Researcher: What surface does this antibody Fv cover on its target, a bacterial PIN family toxin from a toxin-antitoxin system?

The target sequence is: MKIFTDTNVLVSAFTARGLCADLLEVILADHQLITGEIVLTELERVLTKKLNVPQNKVSKTLLFLRKYQIEPIPDKPSDVKVRDEDDRCVLESALRAKADILVTGDKDLLVIANNVPQLKIISPRGFWELLKE

The starting Fv is: VH: QVQLVQSGAEVKKPGASVKVSCKGSGYTSIILRLHWVRQAPGQRLEWIGEIKLPLDFAKYNQKFKGRVTLTVDISASTAYMELSSLRSEDTAVYYCARFAGTIDDGGDIWGQGTLVTVSS VL: DVVMTQSPLSLPVTPGEPASISCRSSQSLVDSDGDNLLNWYLQKPGQSPQLLIYGASNRASGVPDRFSGSGSGTDFTLKISRVEAEDVGVYYCMQLLHDPLTFGQGTKVEIK

Modelled complex:
Amino acid sequence: MKIFTDTNVLVSAFTARGLCADLLEVILADHQLITGEIVLTELERVLTKKLNVPQNKVSKTLLFLRKYQIEPIPDKPSDVKVRDEDDRCVLESALRAKADILVTGDKDLLVIANNVPQLKIISPRGFWELLKE
Amino acid sequence: QVQLVQSGAEVKKPGASVKVSCKGSGYTSIILRLHWVRQAPGQRLEWIGEIKLPLDFAKYNQKFKGRVTLTVDISASTAYMELSSLRSEDTAVYYCARFAGTIDDGGDIWGQGTLVTVSS
Amino acid sequence: DVVMTQSPLSLPVTPGEPASISCRSSQSLVDSDGDNLLNWYLQKPGQSPQLLIYGASNRASGVPDRFSGSGSGTDFTLKISRVEAEDVGVYYCMQLLHDPLTFGQGTKVEIK
Repeated sequence: MKIFTDTNVLVSAFTARGLCADLLEVILADHQLITGEIVLTELERVLTKKLNVPQNKVSKTLLFLRKYQIEPIPDKPSDVKVRDEDDRCVLESALRAKADILVTGDKDLLVIANNVPQLKIISPRGFWELLKE
Repeated sequence: QVQLVQSGAEVKKPGASVKVSCKGSGYTSIILRLHWVRQAPGQRLEWIGEIKLPLDFAKYNQKFKGRVTLTVDISASTAYMELSSLRSEDTAVYYCARFAGTIDDGGDIWGQGTLVTVSS
Repeated sequence: DVVMTQSPLSLPVTPGEPASISCRSSQSLVDSDGDNLLNWYLQKPGQSPQLLIYGASNRASGVPDRFSGSGSGTDFTLKISRVEAEDVGVYYCMQLLHDPLTFGQGTKVEIK
């Protein structure tokens, strides 16, 4: 499956032990990791500004992710109403990438999941439950 | 099938350093979290540390603070554990391992172990 | 450090009989998602440890159904419903919630 990951999932997977780290390994081994330029931009900001990761490690992390499919920033955000404009761009990136699943911890995206029938929008826990089936 | 293959046994003098390698073999899979564990003769398993990719973050058991360095050469699919200022109590079998977390995505993968002997 | 205490440390068994091994942690092993981060291993002589049970109660792939894990929080049990000769070795519990990761002392299971 084509699995689109957002910033919060990637930050958790790279910085902590737990479900997101486990799921990222499953995605890399058995699925297709997809993300977007909007996500990489936010990831760089979070790692450098909030987590004070040295820039050489941040650059290596971004270089690692660029080996996978990276959807360009969309020229227009999604028409689906989401509270945050950046979330609309994440959603549009996943749609244009023709992702099967958008894995996100973002409640603003999760609450509108039923409004986007062409894309399964689920939490990390939801994705793990899907893989168990 | 992914396997972890470790470098061979080593004999060292006190005060020396040892560097054990751990290479992924079989099909290339990206191991993002690799642990190092040791077992002295007749004793329990002891966690040394963990290295996480792609951030290249290492965490260490405080017991080994300042003596152990974990690194990864991504292009060679090889992880390294270097232990310095060796003592006789560092004689052990050293393992690299990937632990199954909260999901069974393939279970654990353990290297075959590397015997390091420290003797005067 | 979280102390992992196994009981018994030596367990002589007759083949065909049940066996039970206890593991107690000095702190709760329940993570923020409600999962118990406790694994059980069997180490046969001259071999790397082999995963039996993950998440306190989930049998790893390829592990016979005579092995089962139970418990939550701080108290955990591994059961073997009918011990076979191939089950001899040292059994370890390991917690993987708290740094540093820690193992129990081991329980040596042997045929009497």

Modeller: It covers a mostly helical surface. The stretch from Leu19 to Asp30 mixes acidic and hydrophobic side chains, and a short loop before it carries Arg17. Phe14, Thr61 and Phe64 form one flank of the site, Arg125 and Trp128 another. Antibody residues take H: or L: for the heavy or light chain and are numbered sequentially along each, while target residues have no prefix. All structures and binding changes here are computed, not measured, and reflect how a structure prediction model rates each variant's interface.

Researcher: What does H:K52Y+H:L55Y do to the starting design?

Modeller: The pair is predicted to be neutral. H:Lys52 hydrogen bonds to the Ala16 backbone, whereas H:Tyr52 rests on Phe14. H:Leu55 touches Phe14, Leu47 and Thr61, while H:Tyr55 lies against Lys57, Lys60 and Thr61. H:Arg33 also trades its salt bridges for hydrogen bonds to the target backbone, so gains and losses may cancel. The start remains the running best.

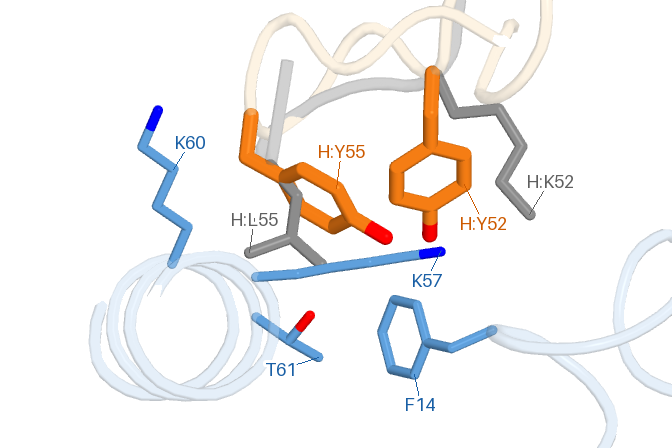
H:K52Y+H:L55Y near Phe14, Lys57, Lys60 and Thr61, with the old binder laid onto the new pose, old side chains gray, new ones orange and target residues blue. Only one of the repeated predictions is pictured each time, with dashes for its possible hydrogen bonds; the description keeps to bonds found in a majority of the models.

Researcher: What about H:L32N, in CDR-H1?

Modeller: Computed binding goes down. H:Leu32 sits against Leu24 and Leu28, and its backbone hydrogen bonds to Glu25. Asparagine keeps no steady contact, probably because a polar amide is a poor partner for those leucines.

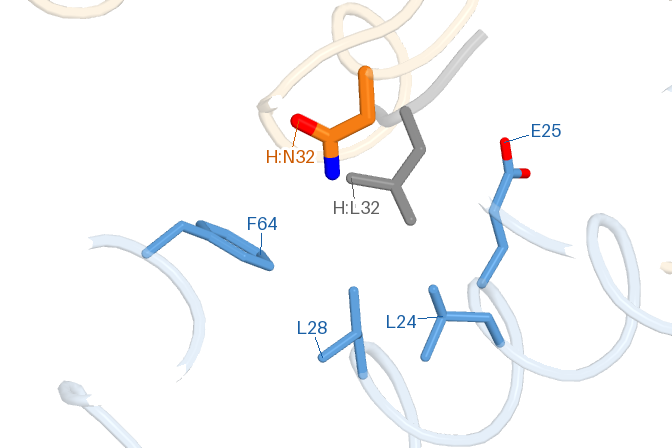
H:L32N beside Leu24, Glu25, Leu28 and Phe64.

Researcher: And L:L101E, in CDR-L3?

Modeller: It is predicted to be deleterious. L:Leu101 only grazes Arg17, and glutamate forms a salt bridge with it, so the new contact does not explain the result. Arg17 already pairs with H:Glu50 and L:Asp99, and another acid may crowd too much negative charge together.

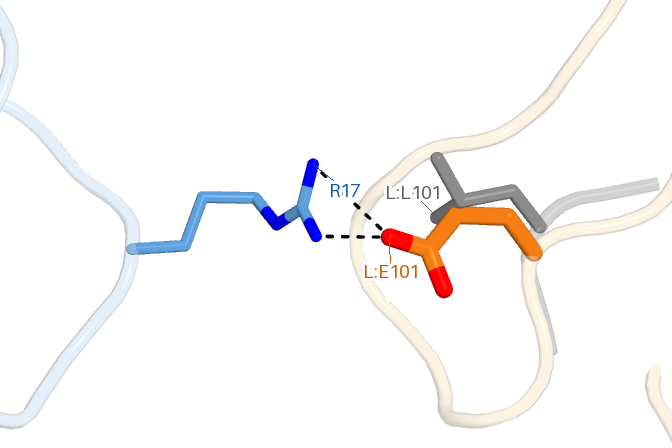
L:L101E beside Arg17.

Researcher: How does the design with H:I30V+H:L55Q fare?

Modeller: Computed binding stays about level, and neither edit is kept. H:Val30 settles against Leu28, which isoleucine hardly reaches. H:Gln55 keeps Phe14 but gives up Leu47 and Thr61, and H:Lys52 loses its hydrogen bond to Ala16. The edits could be offsetting each other, or both could matter little.

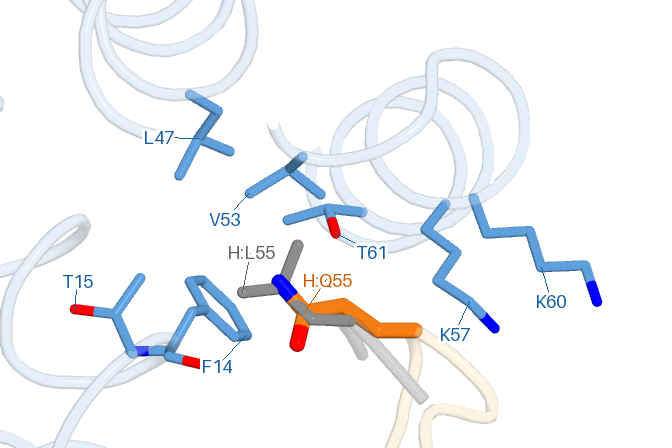
H:L55Q among target residues including Phe14, Leu47 and Thr61.

Researcher: What happens with H:I30W+H:D105Y?

Modeller: Computed binding goes up, and this design becomes the running best. H:Trp30 spreads across Glu25, Leu28 and Ala29. In CDR-H3, H:Asp105 sits near the similarly charged Glu25, whereas H:Tyr105 lies on Val26, Ala29 and Asp30 and hydrogen bonds to Asp30. Broader coverage of the helix and relief of repulsion are both plausible causes, though this design cannot separate them.

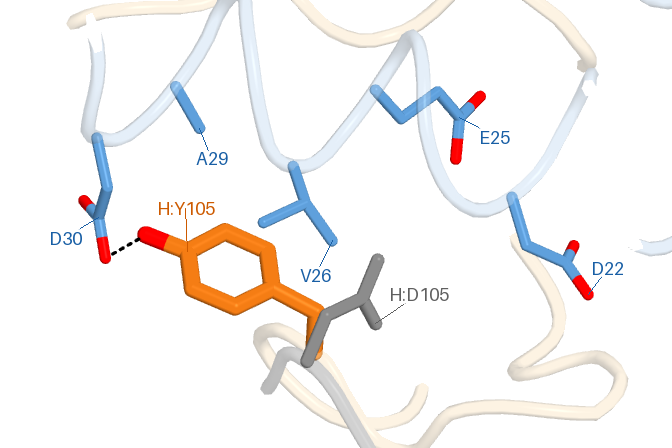
H:D105Y beside Asp22, Glu25, Val26, Ala29 and Asp30.

Researcher: From there, what does H:W30V+H:G101H do?

Modeller: The combination is predicted to be deleterious. Valine holds none of the tryptophan's contacts, and H:Leu32 lets go of Leu24 and Glu25. In CDR-H3, where H:Gly101 just brushes Asp22, histidine hydrogen bonds to Asp22 and the Arg17 backbone. The CDR-H1 losses may outweigh those bonds, or the histidine may carry its own cost.

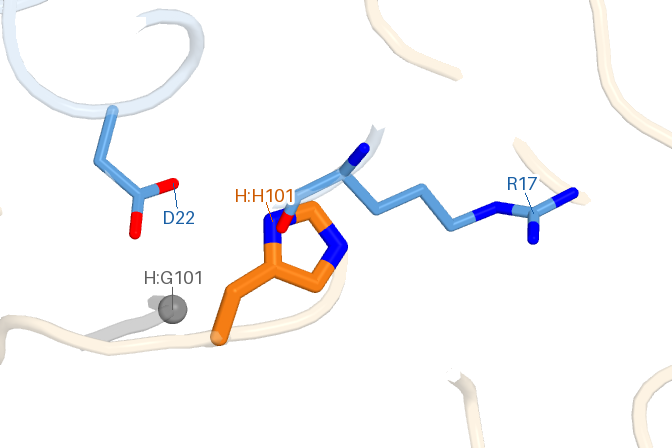
H:G101H beside Arg17 and Asp22.

Researcher: And H:W30N alone?

Modeller: Computed binding goes down. Asparagine still meets Leu28 and Ala29 but no longer Glu25, and H:Ile103 loses Leu23. This single edit suggests that the broad indole ring covers the helix in a way a small amide cannot. H:Trp30 stays.

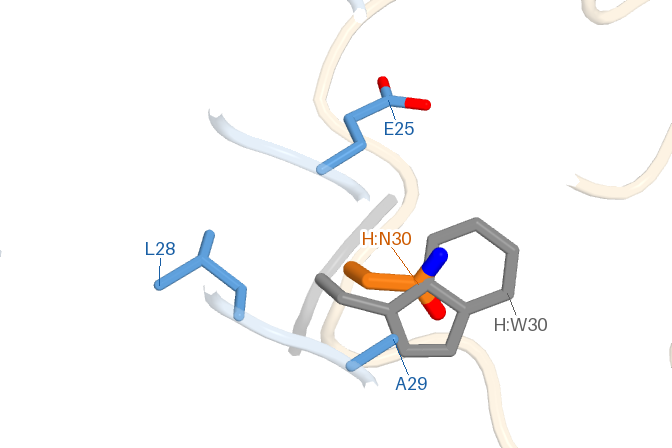
H:W30N beside Glu25, Leu28 and Ala29.

Researcher: What about H:I103V, in CDR-H3?

Modeller: That is predicted to be neutral. Isoleucine contacts Leu19, Asp22, Leu23 and Trp128, while valine, a carbon shorter, retains Asp22 and Trp128. The reach to the leucines seems dispensable, though the running best keeps isoleucine.

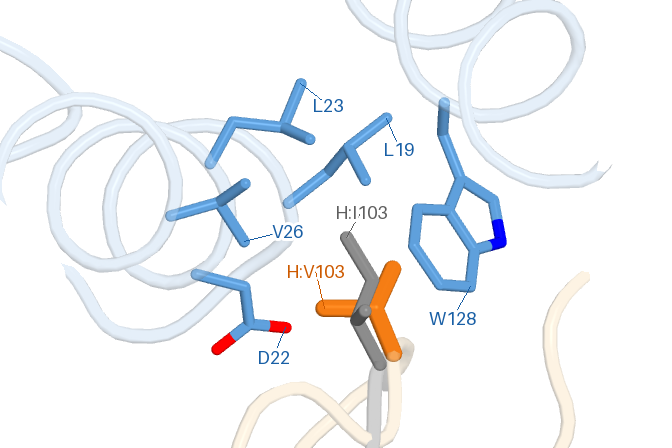
H:I103V among Leu19, Asp22, Leu23, Val26 and Trp128.

Researcher: How does H:G101A come out?

Modeller: It is predicted to be beneficial and joins the running best. Like glycine, alanine scarcely touches the target, just skimming Arg17 and Asp22. Its neighbour H:Thr102 gains contact with Gly18 and Leu19, while H:Arg33 loses some contact with Asp22 and its backbone hydrogen bond to Glu25. The benefit may be indirect, since alanine restricts the backbone and could steady the loop.

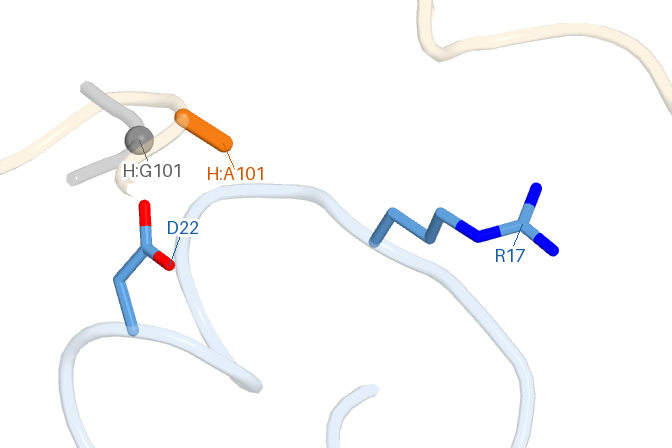
H:G101A beside Arg17 and Asp22.

Researcher: What does H:R98Y do, at the base of that loop?

Modeller: Computed binding goes down. H:Arg98 forms a salt bridge with Glu25. Tyrosine still touches Glu25 and hydrogen bonds to it, but has no charge, and H:Thr102 slips off Leu19. Despite new contacts with Trp128 and Val26 elsewhere in the loop, this acidic spot appears to prefer a positive partner.

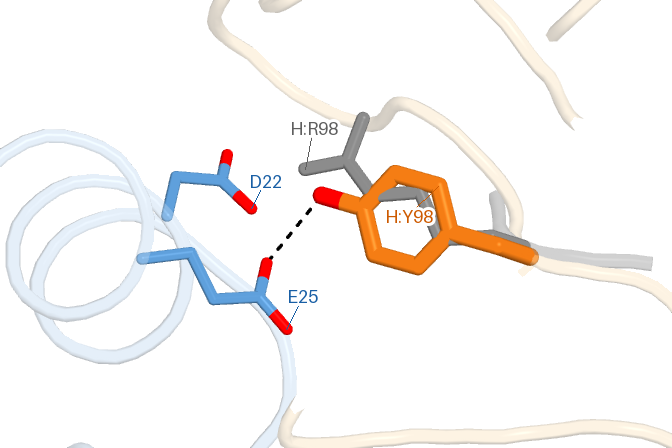
H:R98Y beside Asp22 and Glu25.

Researcher: And H:R33G, in CDR-H1?

Modeller: This edit is predicted to be deleterious. H:Arg33 rests on Ala21 and forms a salt bridge with Asp22, while glycine makes no lasting contact. H:Ser29 and H:Ile31 pick up contacts, but H:Trp30 loses Glu25 and Leu28. The arginine probably helps position the loop as well as supplying charge.

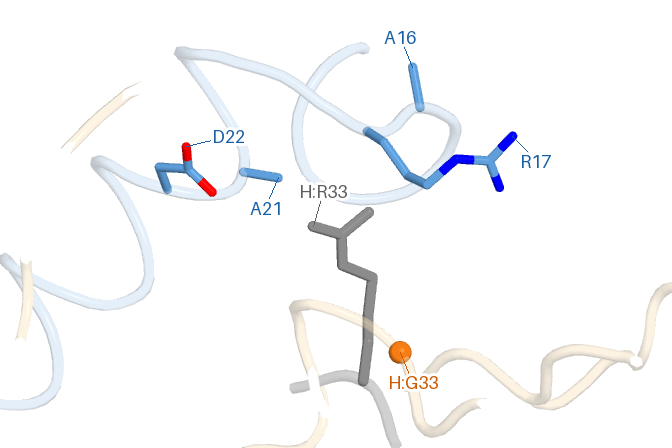
H:R33G beside Ala16, Arg17, Ala21 and Asp22.

Researcher: What about L:D33A, in CDR-L1?

Modeller: Computed binding is essentially unchanged, and the edit is not carried forward. L:Asp33 pairs with Arg125 in the starting design, but in the running best it only skirts Leu19 and Arg125. Alanine likewise skirts Arg125, so there seems little to lose.

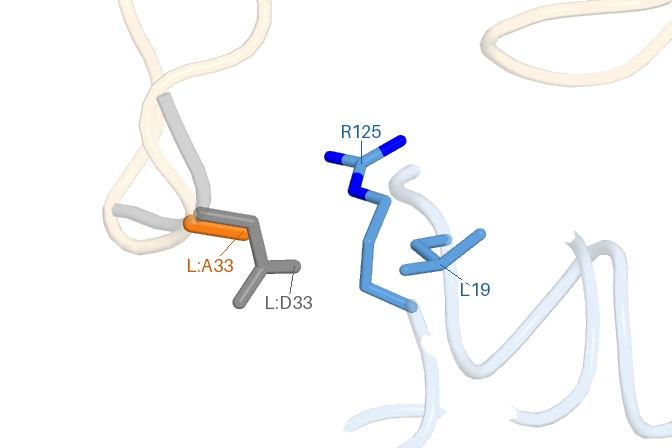
L:D33A beside Leu19 and Arg125.

Researcher: How does H:L55F fare, in CDR-H2?

Modeller: It is predicted to be neutral. In the running best, H:Leu55 lies on Phe14 and Thr61. Phenylalanine keeps both and adds Phe64, but the extra aromatic contact brings no evident advantage, so leucine stays.

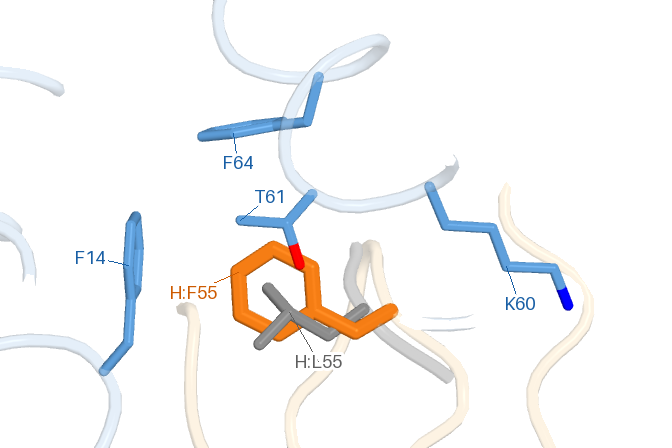
H:L55F among Phe14, Lys60, Thr61 and Phe64.

Researcher: And H:L55I?

Modeller: Computed binding goes up, making this the running best. Isoleucine keeps Phe14 and exchanges Thr61 for Lys60 and Phe64. H:Leu32 shifts from Leu24, Leu28 and Phe64 to Phe14 and Ala21, and H:Arg33 gains a hydrogen bond to the Ala13 backbone. Phenylalanine also reaches Phe64, so that contact alone is an unlikely cause. Isoleucine's branch near the backbone may seat both loops differently.

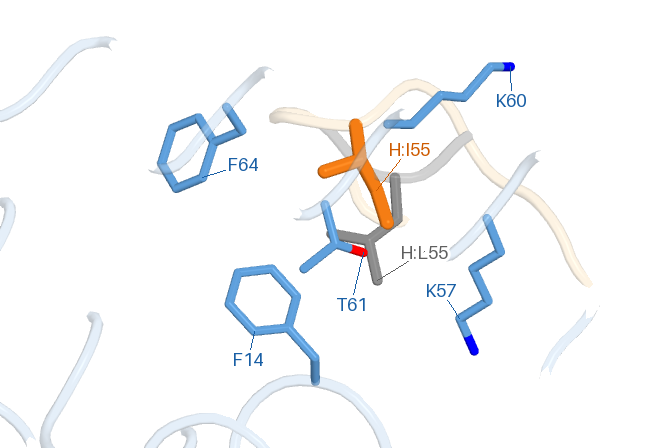
H:L55I among Phe14, Lys57, Lys60, Thr61 and Phe64.

Researcher: Which design is best overall?

Modeller: It is the one carrying H:I30W+H:L55I+H:G101A+H:D105Y. Its predicted binding is far better than the start's, and its interface is modelled with confidence.

Its sequence is: VH: QVQLVQSGAEVKKPGASVKVSCKGSGYTSWILRLHWVRQAPGQRLEWIGEIKLPIDFAKYNQKFKGRVTLTVDISASTAYMELSSLRSEDTAVYYCARFAATIDYGGDIWGQGTLVTVSS VL: DVVMTQSPLSLPVTPGEPASISCRSSQSLVDSDGDNLLNWYLQKPGQSPQLLIYGASNRASGVPDRFSGSGSGTDFTLKISRVEAEDVGVYYCMQLLHDPLTFGQGTKVEIK

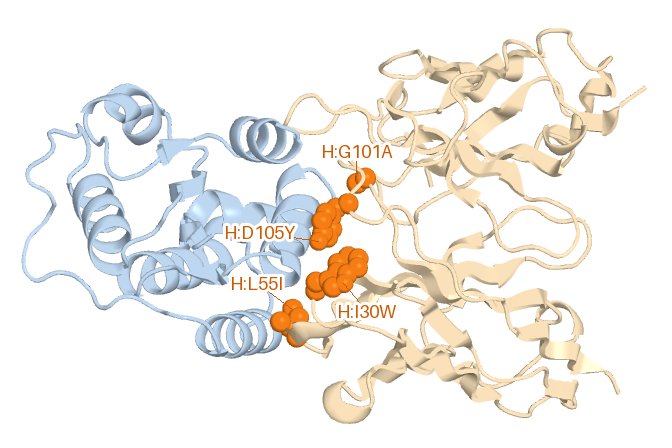
The whole final complex, with the target pale blue, the binder pale orange and side chains that differ from the start as orange spheres.

Researcher: What does this target want from a binder?

Modeller: The predictions favor aromatic cover over the helix from Glu25 to Asp30, supplied by H:Trp30 and H:Tyr105, although the tyrosine's share is never isolated. They favor hydrophobic leucine at H:32, arginine at H:98 to pair with Glu25, and arginine at H:33, which ends up bonding to the backbone of Ala13 and Ala16. Alanine is preferred to glycine at H:101, next to where H:Thr102 and H:Ile103 hold Asp22. Against Phe14 and Phe64, H:55 tolerates several side chains but does best with isoleucine. Valine at H:103 and alanine at L:33 are tolerated.

The predictions argue against small polar residues at H:30 or H:32, against giving up either arginine, and against another acid near Arg17, which H:Glu50 and L:Asp99 already serve. An added contact does not by itself raise computed binding, so each edit is best judged together with what its neighbours gain and lose.